Designing a nanobody against RecX

How can a binder cover greasy side chains while accommodating the polar groups beside them? That is the problem at this site on the regulatory protein RecX from Planctobacterium marinum, where helices bearing leucines and charged residues meet at a short loop with exposed backbone, close to the N-terminal tail.

Target sequence: MLIDDSPDKQLSQIREAAIRLLARREHSQQELLRKLLQKGFAAQLCETALADLQAQGYQSDLRFAQMFIRSRAAKFYGPGRITDELRQHQVVSSDSQKAMQEADIDWFELCKDALLRKFRSGTSDDWQVRQKQKRYLWQRGFSEDQIQYALNPD

Starting nanobody: QVQLQESGGGLVQAGGSLRLSCAASGHSLSTYDMGWFRQAPGKEREFVGAIYTRLGVPSYADSVKDRFTISRDNAKNTVYLEMNNLKPEDTAVYYCAAVRPGVKNLLSAKNYDYWGQGTQVTVSS

The predicted pose of the binder on its target:
Amino acid sequence: MLIDDSPDKQLSQIREAAIRLLARREHSQQELLRKLLQKGFAAQLCETALADLQAQGYQSDLRFAQMFIRSRAAKFYGPGRITDELRQHQVVSSDSQKAMQEADIDWFELCKDALLRKFRSGTSDDWQVRQKQKRYLWQRGFSEDQIQYALNPD
Amino acid sequence: QVQLQESGGGLVQAGGSLRLSCAASGHSLSTYDMGWFRQAPGKEREFVGAIYTRLGVPSYADSVKDRFTISRDNAKNTVYLEMNNLKPEDTAVYYCAAVRPGVKNLLSAKNYDYWGQGTQVTVSS
């Protein structure tokens, strides 16, 4: 549908579009802004509408982070990578840290599960295989302590 | 104030590709929102796509989505329209346009203040 030139009517169109997106799932403010700009709306009006939606509680970077962390952990990504991805969404570190704490994820066990999913035989005494396993878990964003836990069962 | 000149038009067979350029002089394009429009004979100018100076976000008309790409080269003060999988319906004079960011949408041609002279694109079947 065509975008109205009147600022007040355009703001209503922006609000309707944003609410439809938020009804499907949480969005970071940056992700929501990008999607609204892609529709052709005026940038200043998008920013105004998003500030209002955030103030009203319809949009929350904290709720986005909570959803995002659980989704990425379910795909066996570690906390370092997830934190970096939240930063790319411009979620402030206080929201990211709060969402990480509230998720209550056992990152040590998740790292072990990630290893076993990729390497069905589990750990290995072969130096070359262990280095490959370390690199894989590091690239997924697990910390050194979590990797050592995964590689040294029991 | 900013002066715009399109280039890169021509004749191409259906399924082919062209890249249009919009070179600016007088002022830097980095402070403008940019749009591409096209006009077939006897028709009004039709929105093709736009690129916001903020975040570099592009927007496209549904009819060209996934076939056309807008990009910007600030060092050359130029905006590009890469057109792939061209169809006879894409035949038109293509114009680039510029406007300072504001409160008006980028889809309407009347919201742009500066225009190029146009370049002809003809797609044969």

Residues are numbered sequentially along each chain, not by an antibody scheme. Every structure and every effect on binding here comes from computation rather than experiment. Each trial makes one or more swaps in the best binder so far, called the template, and is judged against it.

Trial 1. Problem: What is the expected effect of L55Y, in CDR2? Solution: It is expected to enhance binding. The leucine rests only on target L33, whereas tyrosine also reaches target L37, A43 and E47 and hydrogen-bonds to E47. The broader ring probably covers more of this largely nonpolar patch between the helices. L55Y enters the template.

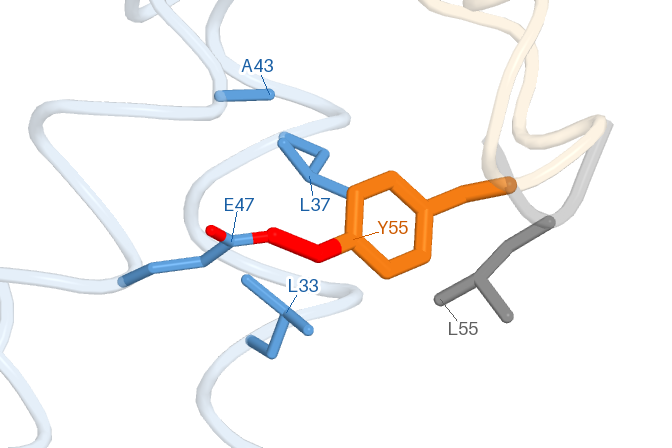
L55Y, with the old side chain in gray, the new one in orange, and target L33, L37, A43 and E47 in blue. Only one of the repeated predictions is pictured each time, with dashes for its possible hydrogen bonds; only those that persist from model to model count as bonds in the text.

Trial 2. Problem: Are Y52L, Y55R and S59P in CDR2, with P101A in CDR3, likely to hurt the interaction? Solution: Yes, they likely hurt it badly. In the template, binder Y52 hydrogen-bonds to the backbone of target L37, G40 and F41, and binder S59 to that of target Q38. Binder Y55 covers the leucine patch, while P101 only grazes target Q44. The CDR2 swaps remove rings and hydroxyls, but the variant cannot be placed reliably, so its contacts are unknown and no single swap can be blamed. The template stays.

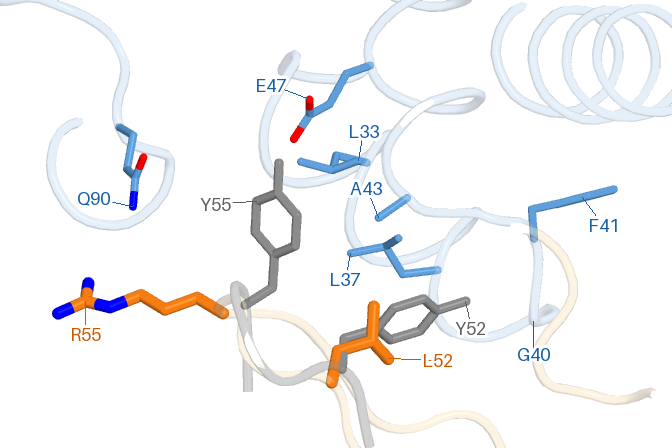
Y55R and Y52L laid onto the template's pose, with target L33, L37, G40, F41, A43 and E47.

Trial 3. Problem: Is L29I, in CDR1, an improvement over the template? Solution: No, it is predicted to be on par. Neither isomer keeps a steady hold on the target, which may be why moving the side-chain branch matters little. Binder Y55 loses its packing against target A43 and E47 at no evident cost. L29 is retained.

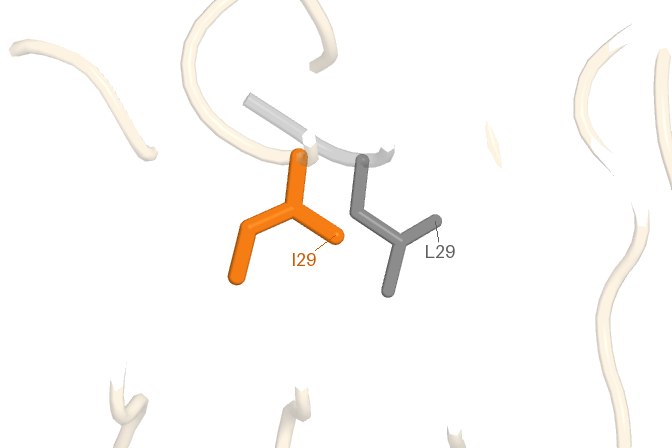
L29I, with no target residue near enough to draw.

Trial 4. Problem: Does the nanobody bind better with K104V, in CDR3? Solution: No, modelled binding is about the same. Lysine brushes target Q10 and A42, and valine only A42, so the positive charge seems to contribute little. Hydrogen bonds from binder V103 to target Q10 and from binder N105 to target I3 also disappear without a clear penalty. The swap is not kept.

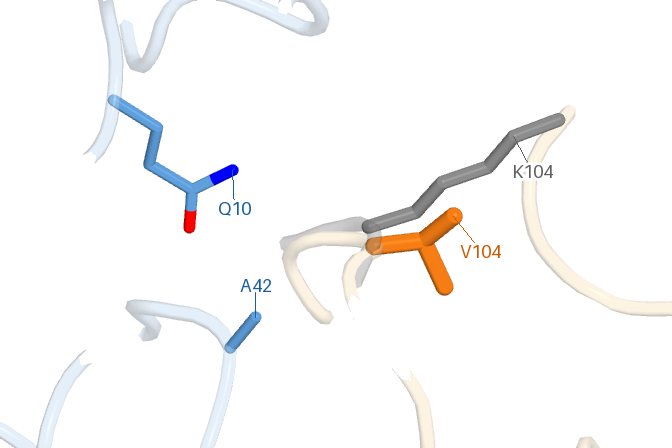
K104V beside target Q10 and A42.

Trial 5. Problem: What should we expect from Y52N, in CDR2? Solution: Essentially no effect on binding is expected. Tyrosine lies against target L37, G40, F41 and A43 and bonds to the backbone there, while asparagine scarcely reaches L37. Binder S59 also loses its hydrogen bond to target Q38. The contacts do not explain why so much can go at so little cost. Y52 remains in the template.

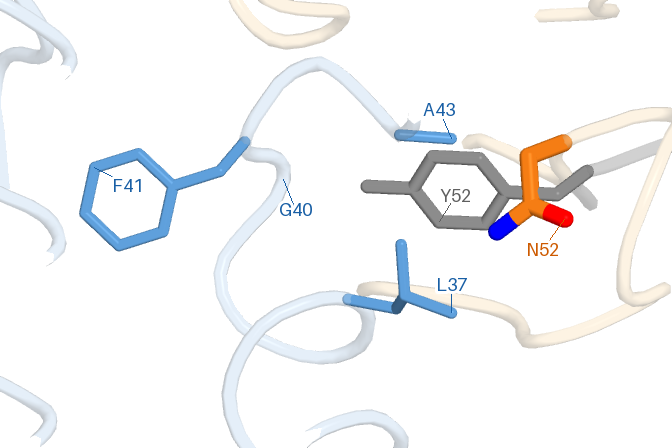
Y52N beside target L37, G40, F41 and A43.

Trial 6. Problem: Is Y52L alone likely to hurt the interaction? Solution: Yes, it likely does great harm. No dependable bound arrangement emerges. Leucine cannot reproduce tyrosine's hydrogen bonds to the backbone of target L37, G40 and F41, but asparagine loses them too and is tolerated. One tentative reading is that this exposed backbone accepts a polar neighbor more readily than a purely greasy one. We keep Y52.

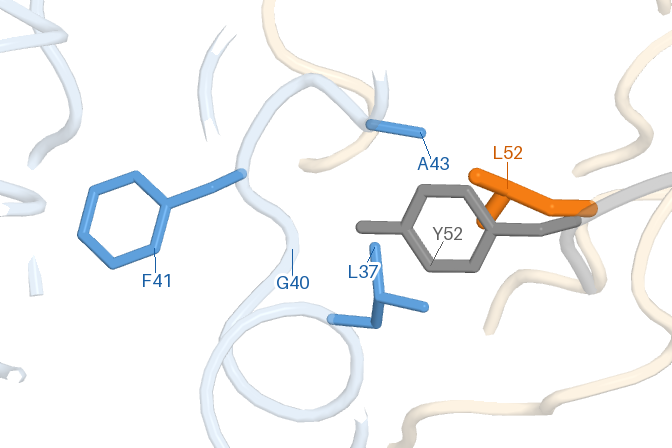
Y52L laid onto the template's pose, with target L37, G40, F41 and A43.

Trial 7. Problem: Does K104R, in CDR3, improve on the template? Solution: No, the two are computed to be level. Arginine preserves the charge but only skims target A42, where lysine skims Q10 and A42, so its larger head group finds no partner. Elsewhere, binder Y55 stops packing against target E47. The template is unchanged.

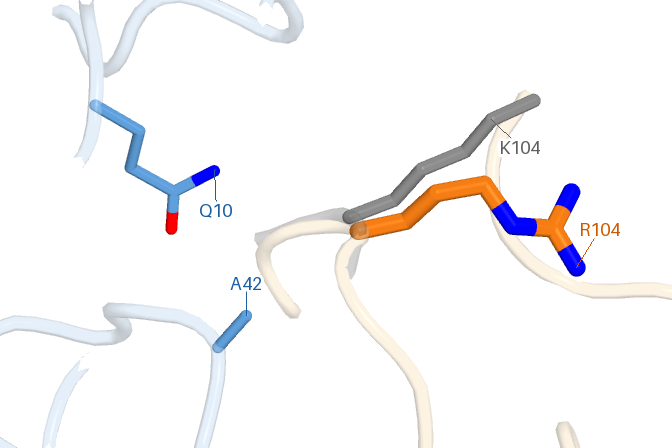
K104R near target Q10 and A42.

Trial 8. Problem: Is the target bound better with V103I, in CDR3? Solution: No, predicted binding is much the same. Both residues sit against target P7 and L45 and make a backbone hydrogen bond to target Q10, so the extra carbon apparently adds little. Binder Y55 also gives up its packing on target A43 and E47. The swap is set aside.

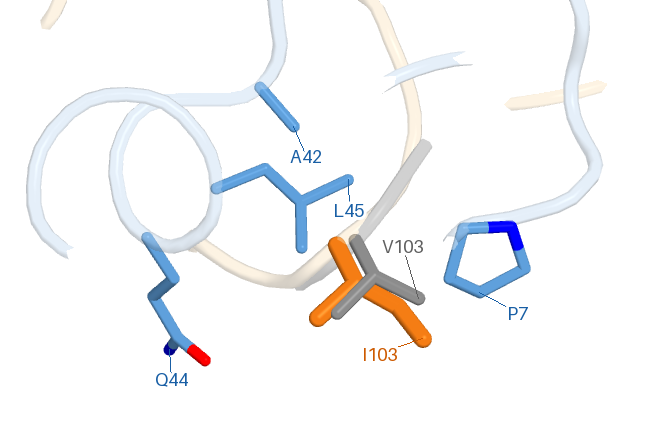
V103I among target P7, A42, Q44 and L45.

Trial 9. Problem: What is the expected effect of Y55F, in CDR2? Solution: Binding is expected to stay about the same. Removing the hydroxyl ends both the hydrogen bond and the packing with target E47, while the ring still covers target L33, L37 and A43. This suggests that the gain in trial 1 comes mainly from the ring. The template keeps Y55.

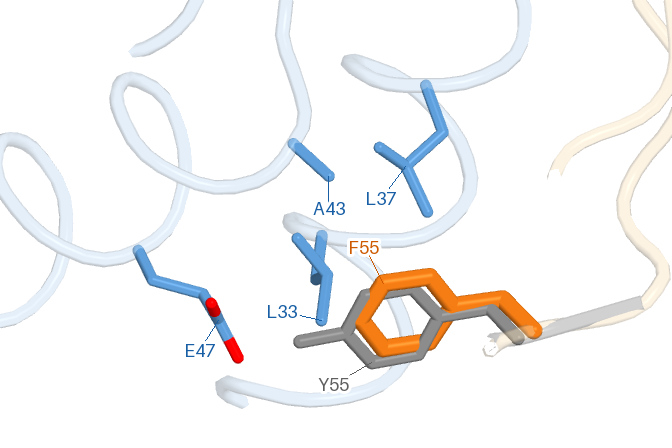
Y55F facing target L33, L37, A43 and E47.

Trial 10. Problem: Is Y55W likely to hurt the interaction? Solution: No, it probably stays the same. Tryptophan covers target L33, L37, A43 and E47 as tyrosine does, without the bond to E47. Binder V103, N105 and N111 lose hydrogen bonds to target Q10, I3 and D5, respectively. All three aromatics seem to serve here, with no net reward for extra bulk, and Y55 stays.

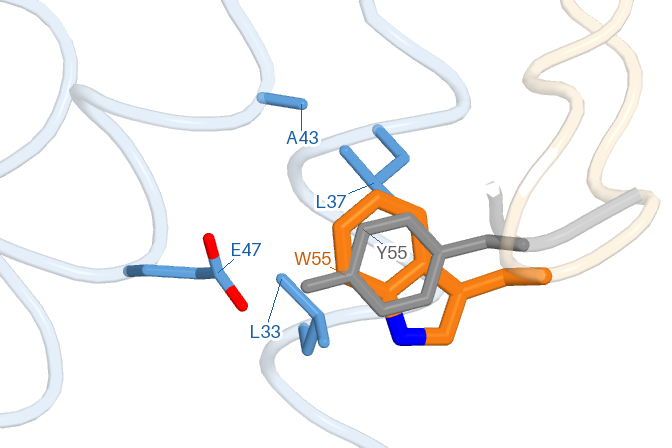
Y55W facing target L33, L37, A43 and E47.

Trial 11. Problem: Is a variant with P58T in CDR2 and G102E, V103L and L106V in CDR3 an improvement? Solution: Yes, it is a predicted improvement. Binder residue 103 trades target P7 and Q10 for packing against Q44, while keeping L45. Binder V106 preserves the main-chain hydrogen bond with target G40 and now also nestles against it, perhaps because a shorter side chain fits closer. Binder T58 grazes target Q38 as proline does, and binder E102 grazes target A42, where glycine also brushes Q44. Hydrogen bonds from binder N105 to target I3 and binder N111 to target D5 are lost. CDR3 may fit better overall, but no swap can be credited alone. All four enter the template.

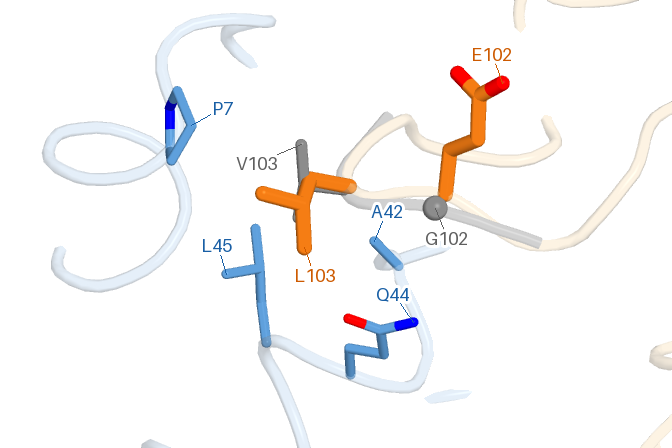
V103L and G102E with target P7, A42, Q44 and L45.

Trial 12. Problem: Does the nanobody bind better with L107F, in CDR3? Solution: No, modelled binding is far worse. Leucine rests on target I3 and G40, and phenylalanine adds target M1 and K39. Yet CDR2's contacts shift as well: binder R54 now meets target L37, and binder Y55 picks up target Q30 and R34 while losing L37 and its bond to E47. The bulkier ring may push the whole binder out of register, so added contacts need not mean a better fit. L107 stays.

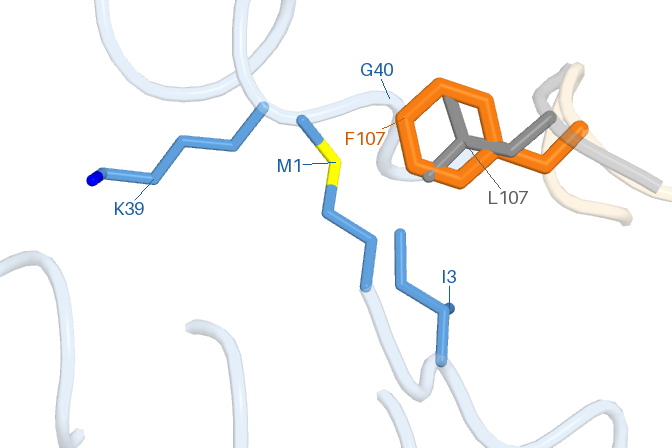
L107F with target M1, I3, K39 and G40.

Trial 13. Problem: What effect should K104V have on the present template? Solution: It is expected to make no real difference. Lysine and valine each make only glancing contact with target A42. Even with new CDR3 neighbors, this side chain appears peripheral, and K104 is left in place.

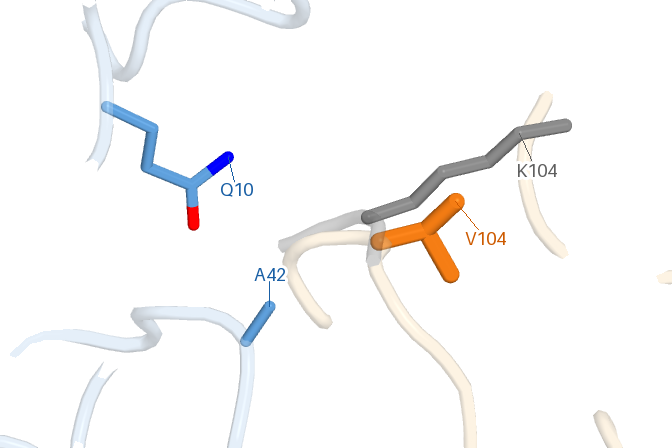
K104V near target Q10 and A42.

Trial 14. Problem: Are Y55L in CDR2 and L103P, K104Y and V106L in CDR3 likely to hurt? Solution: Yes, the predicted damage is severe. The swaps alter side chains that cover target L33 and L37 (binder Y55), Q44 and L45 (binder L103) and G40 (binder V106), along with the peripheral K104. The modelled complex is too uncertain to reveal new contacts. Reversing trial 1 plausibly contributes, and proline may constrain CDR3, but the effects cannot be separated. None is kept.

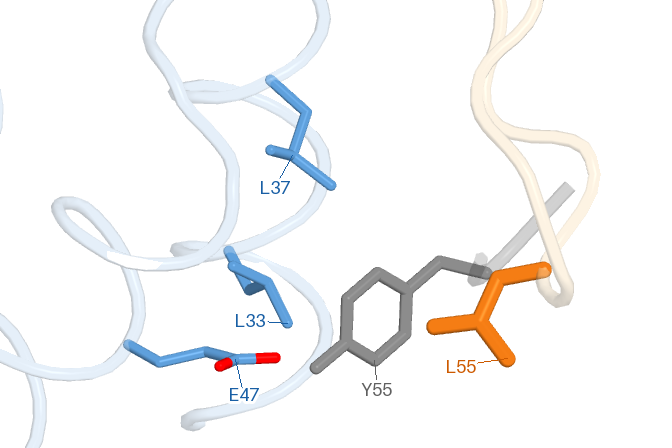
Y55L laid onto the template's pose, with target L33, L37 and E47.

Trial 15. Problem: Is V57K, in CDR2, an improvement over the template? Solution: No, it is predicted to be a long step backward. Valine sits against target R34, L37 and Q38 along one helix face, and the lysine variant finds no convincing placement. A long cation probably suits neither the nonpolar surface of target L37 nor the like charge of R34. V57 is retained.

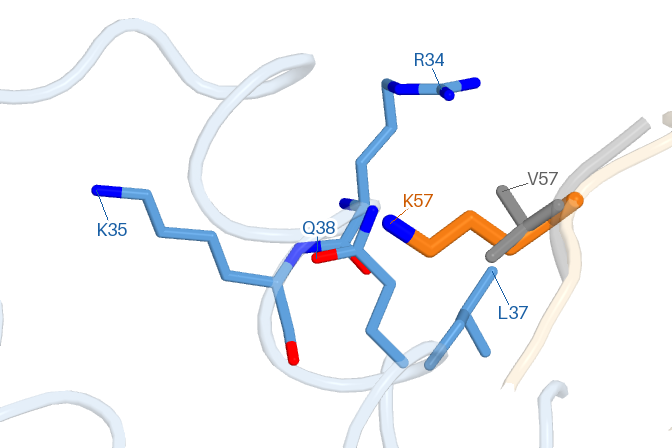
V57K laid onto the template's pose, with target R34, K35, L37 and Q38.

Trial 16. Problem: Is binding better with Y52Q, R54Y and Y55A in CDR2, plus L107W in CDR3? Solution: No, it is computed to be far worse. The binder gives up the rings that cover target L33, L37, G40 and A43, and an arginine lightly touching target E47. It also gains bulk at the position facing target I3 and G40, where phenylalanine fares badly. Several causes are plausible, and there is no trustworthy structure to decide among them. The template stands.

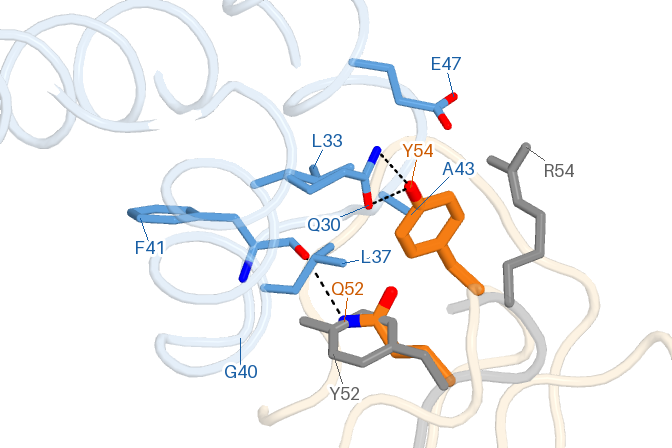
Y52Q and R54Y with target Q30, L33, L37, G40, F41, A43 and E47.

Trial 17. Problem: What is the expected effect of P101S, in CDR3? Solution: It is expected to strengthen binding. Proline grazes target Q44 and serine makes no lasting contact, so look at the neighbors. Binder E102 gains packing and a main-chain hydrogen bond with target A43, and binder N105 settles against target F41, although binder L103 leaves target L45. Releasing proline's backbone restraint probably lets the loop lie more favorably. P101S enters the template.

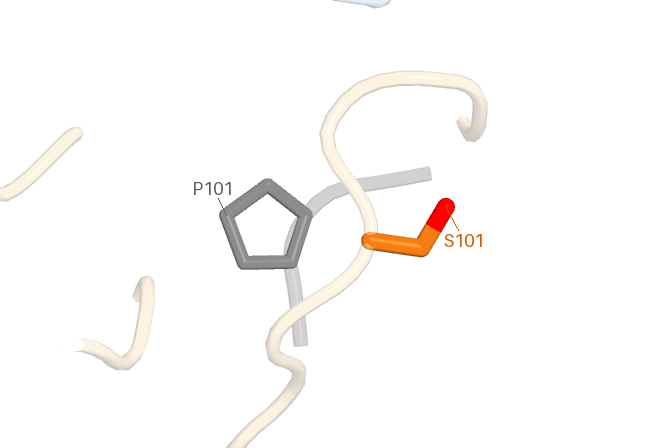
P101S, with no target residue close enough to show.

Trial 18. Problem: Are Y52F and R54N in CDR2, with E102N and L107Q in CDR3, likely to hurt? Solution: Yes, they likely hurt a great deal. Without the hydroxyl, binder F52 loses the bonds to the target backbone and touches only target L37. Binder N54 loses arginine's salt bridge to target E47. Binder N102 merely brushes target A42, A43 and Q44, where E102 makes main-chain bonds to A43 and Q44. Binder Q107 exchanges packing on target M1, I3 and G40 for a bond to the backbone of K39. Elsewhere, binder Y55 and N105 lose packing, while binder L103 regains target L45 and binder N111 regains target D5. The losses are too widespread to assign to one swap, and none is kept.

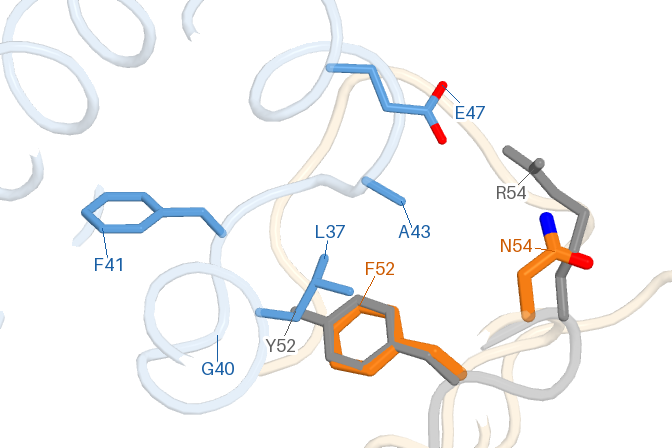
Y52F and R54N with target L37, G40, F41, A43 and E47.

The best design overall comes from trial 17 and carries L55Y, P58T, P101S, G102E, V103L and L106V. It is predicted to bind far better than the starting nanobody, and its interface is modelled with confidence.

Final sequence: QVQLQESGGGLVQAGGSLRLSCAASGHSLSTYDMGWFRQAPGKEREFVGAIYTRYGVTSYADSVKDRFTISRDNAKNTVYLEMNNLKPEDTAVYYCAAVRSELKNVLSAKNYDYWGQGTQVTVSS

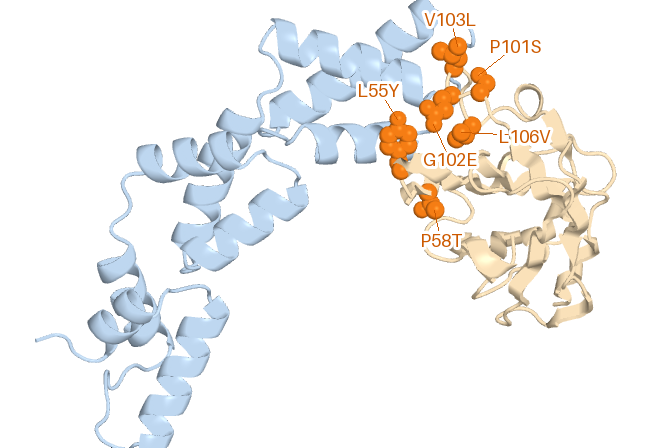
The whole final complex, with the target in pale blue, the binder in pale orange and the side chains that differ from the start as orange spheres.

What, then, does this target want? In CDR2, the predictions favor an aromatic ring at binder position 55 over target L33, L37 and A43, and a compact nonpolar valine at 57 against the helix. Tyrosine at binder 52 bonds to the backbone around target G40, although asparagine is tolerated. Binder R54 pairs with target E47 and binder S59 with the backbone of target Q38, but neither is tested alone.

In CDR3, the predictions favor serine over proline at 101, apparently so that binder E102 can pair its backbone with target A43 and Q44. E102, L103 and V106 are supported only as a group with T58. Binder L107 suits the surface formed by target M1, I3 and G40, while binder N105 and K110 offer polar partners to target D5. Little changes with the single swaps tried at binder positions 29 and 104.

The predictions argue most clearly against leucine at binder position 52, lysine at 57 and phenylalanine at 107, and against removing several established contacts at once.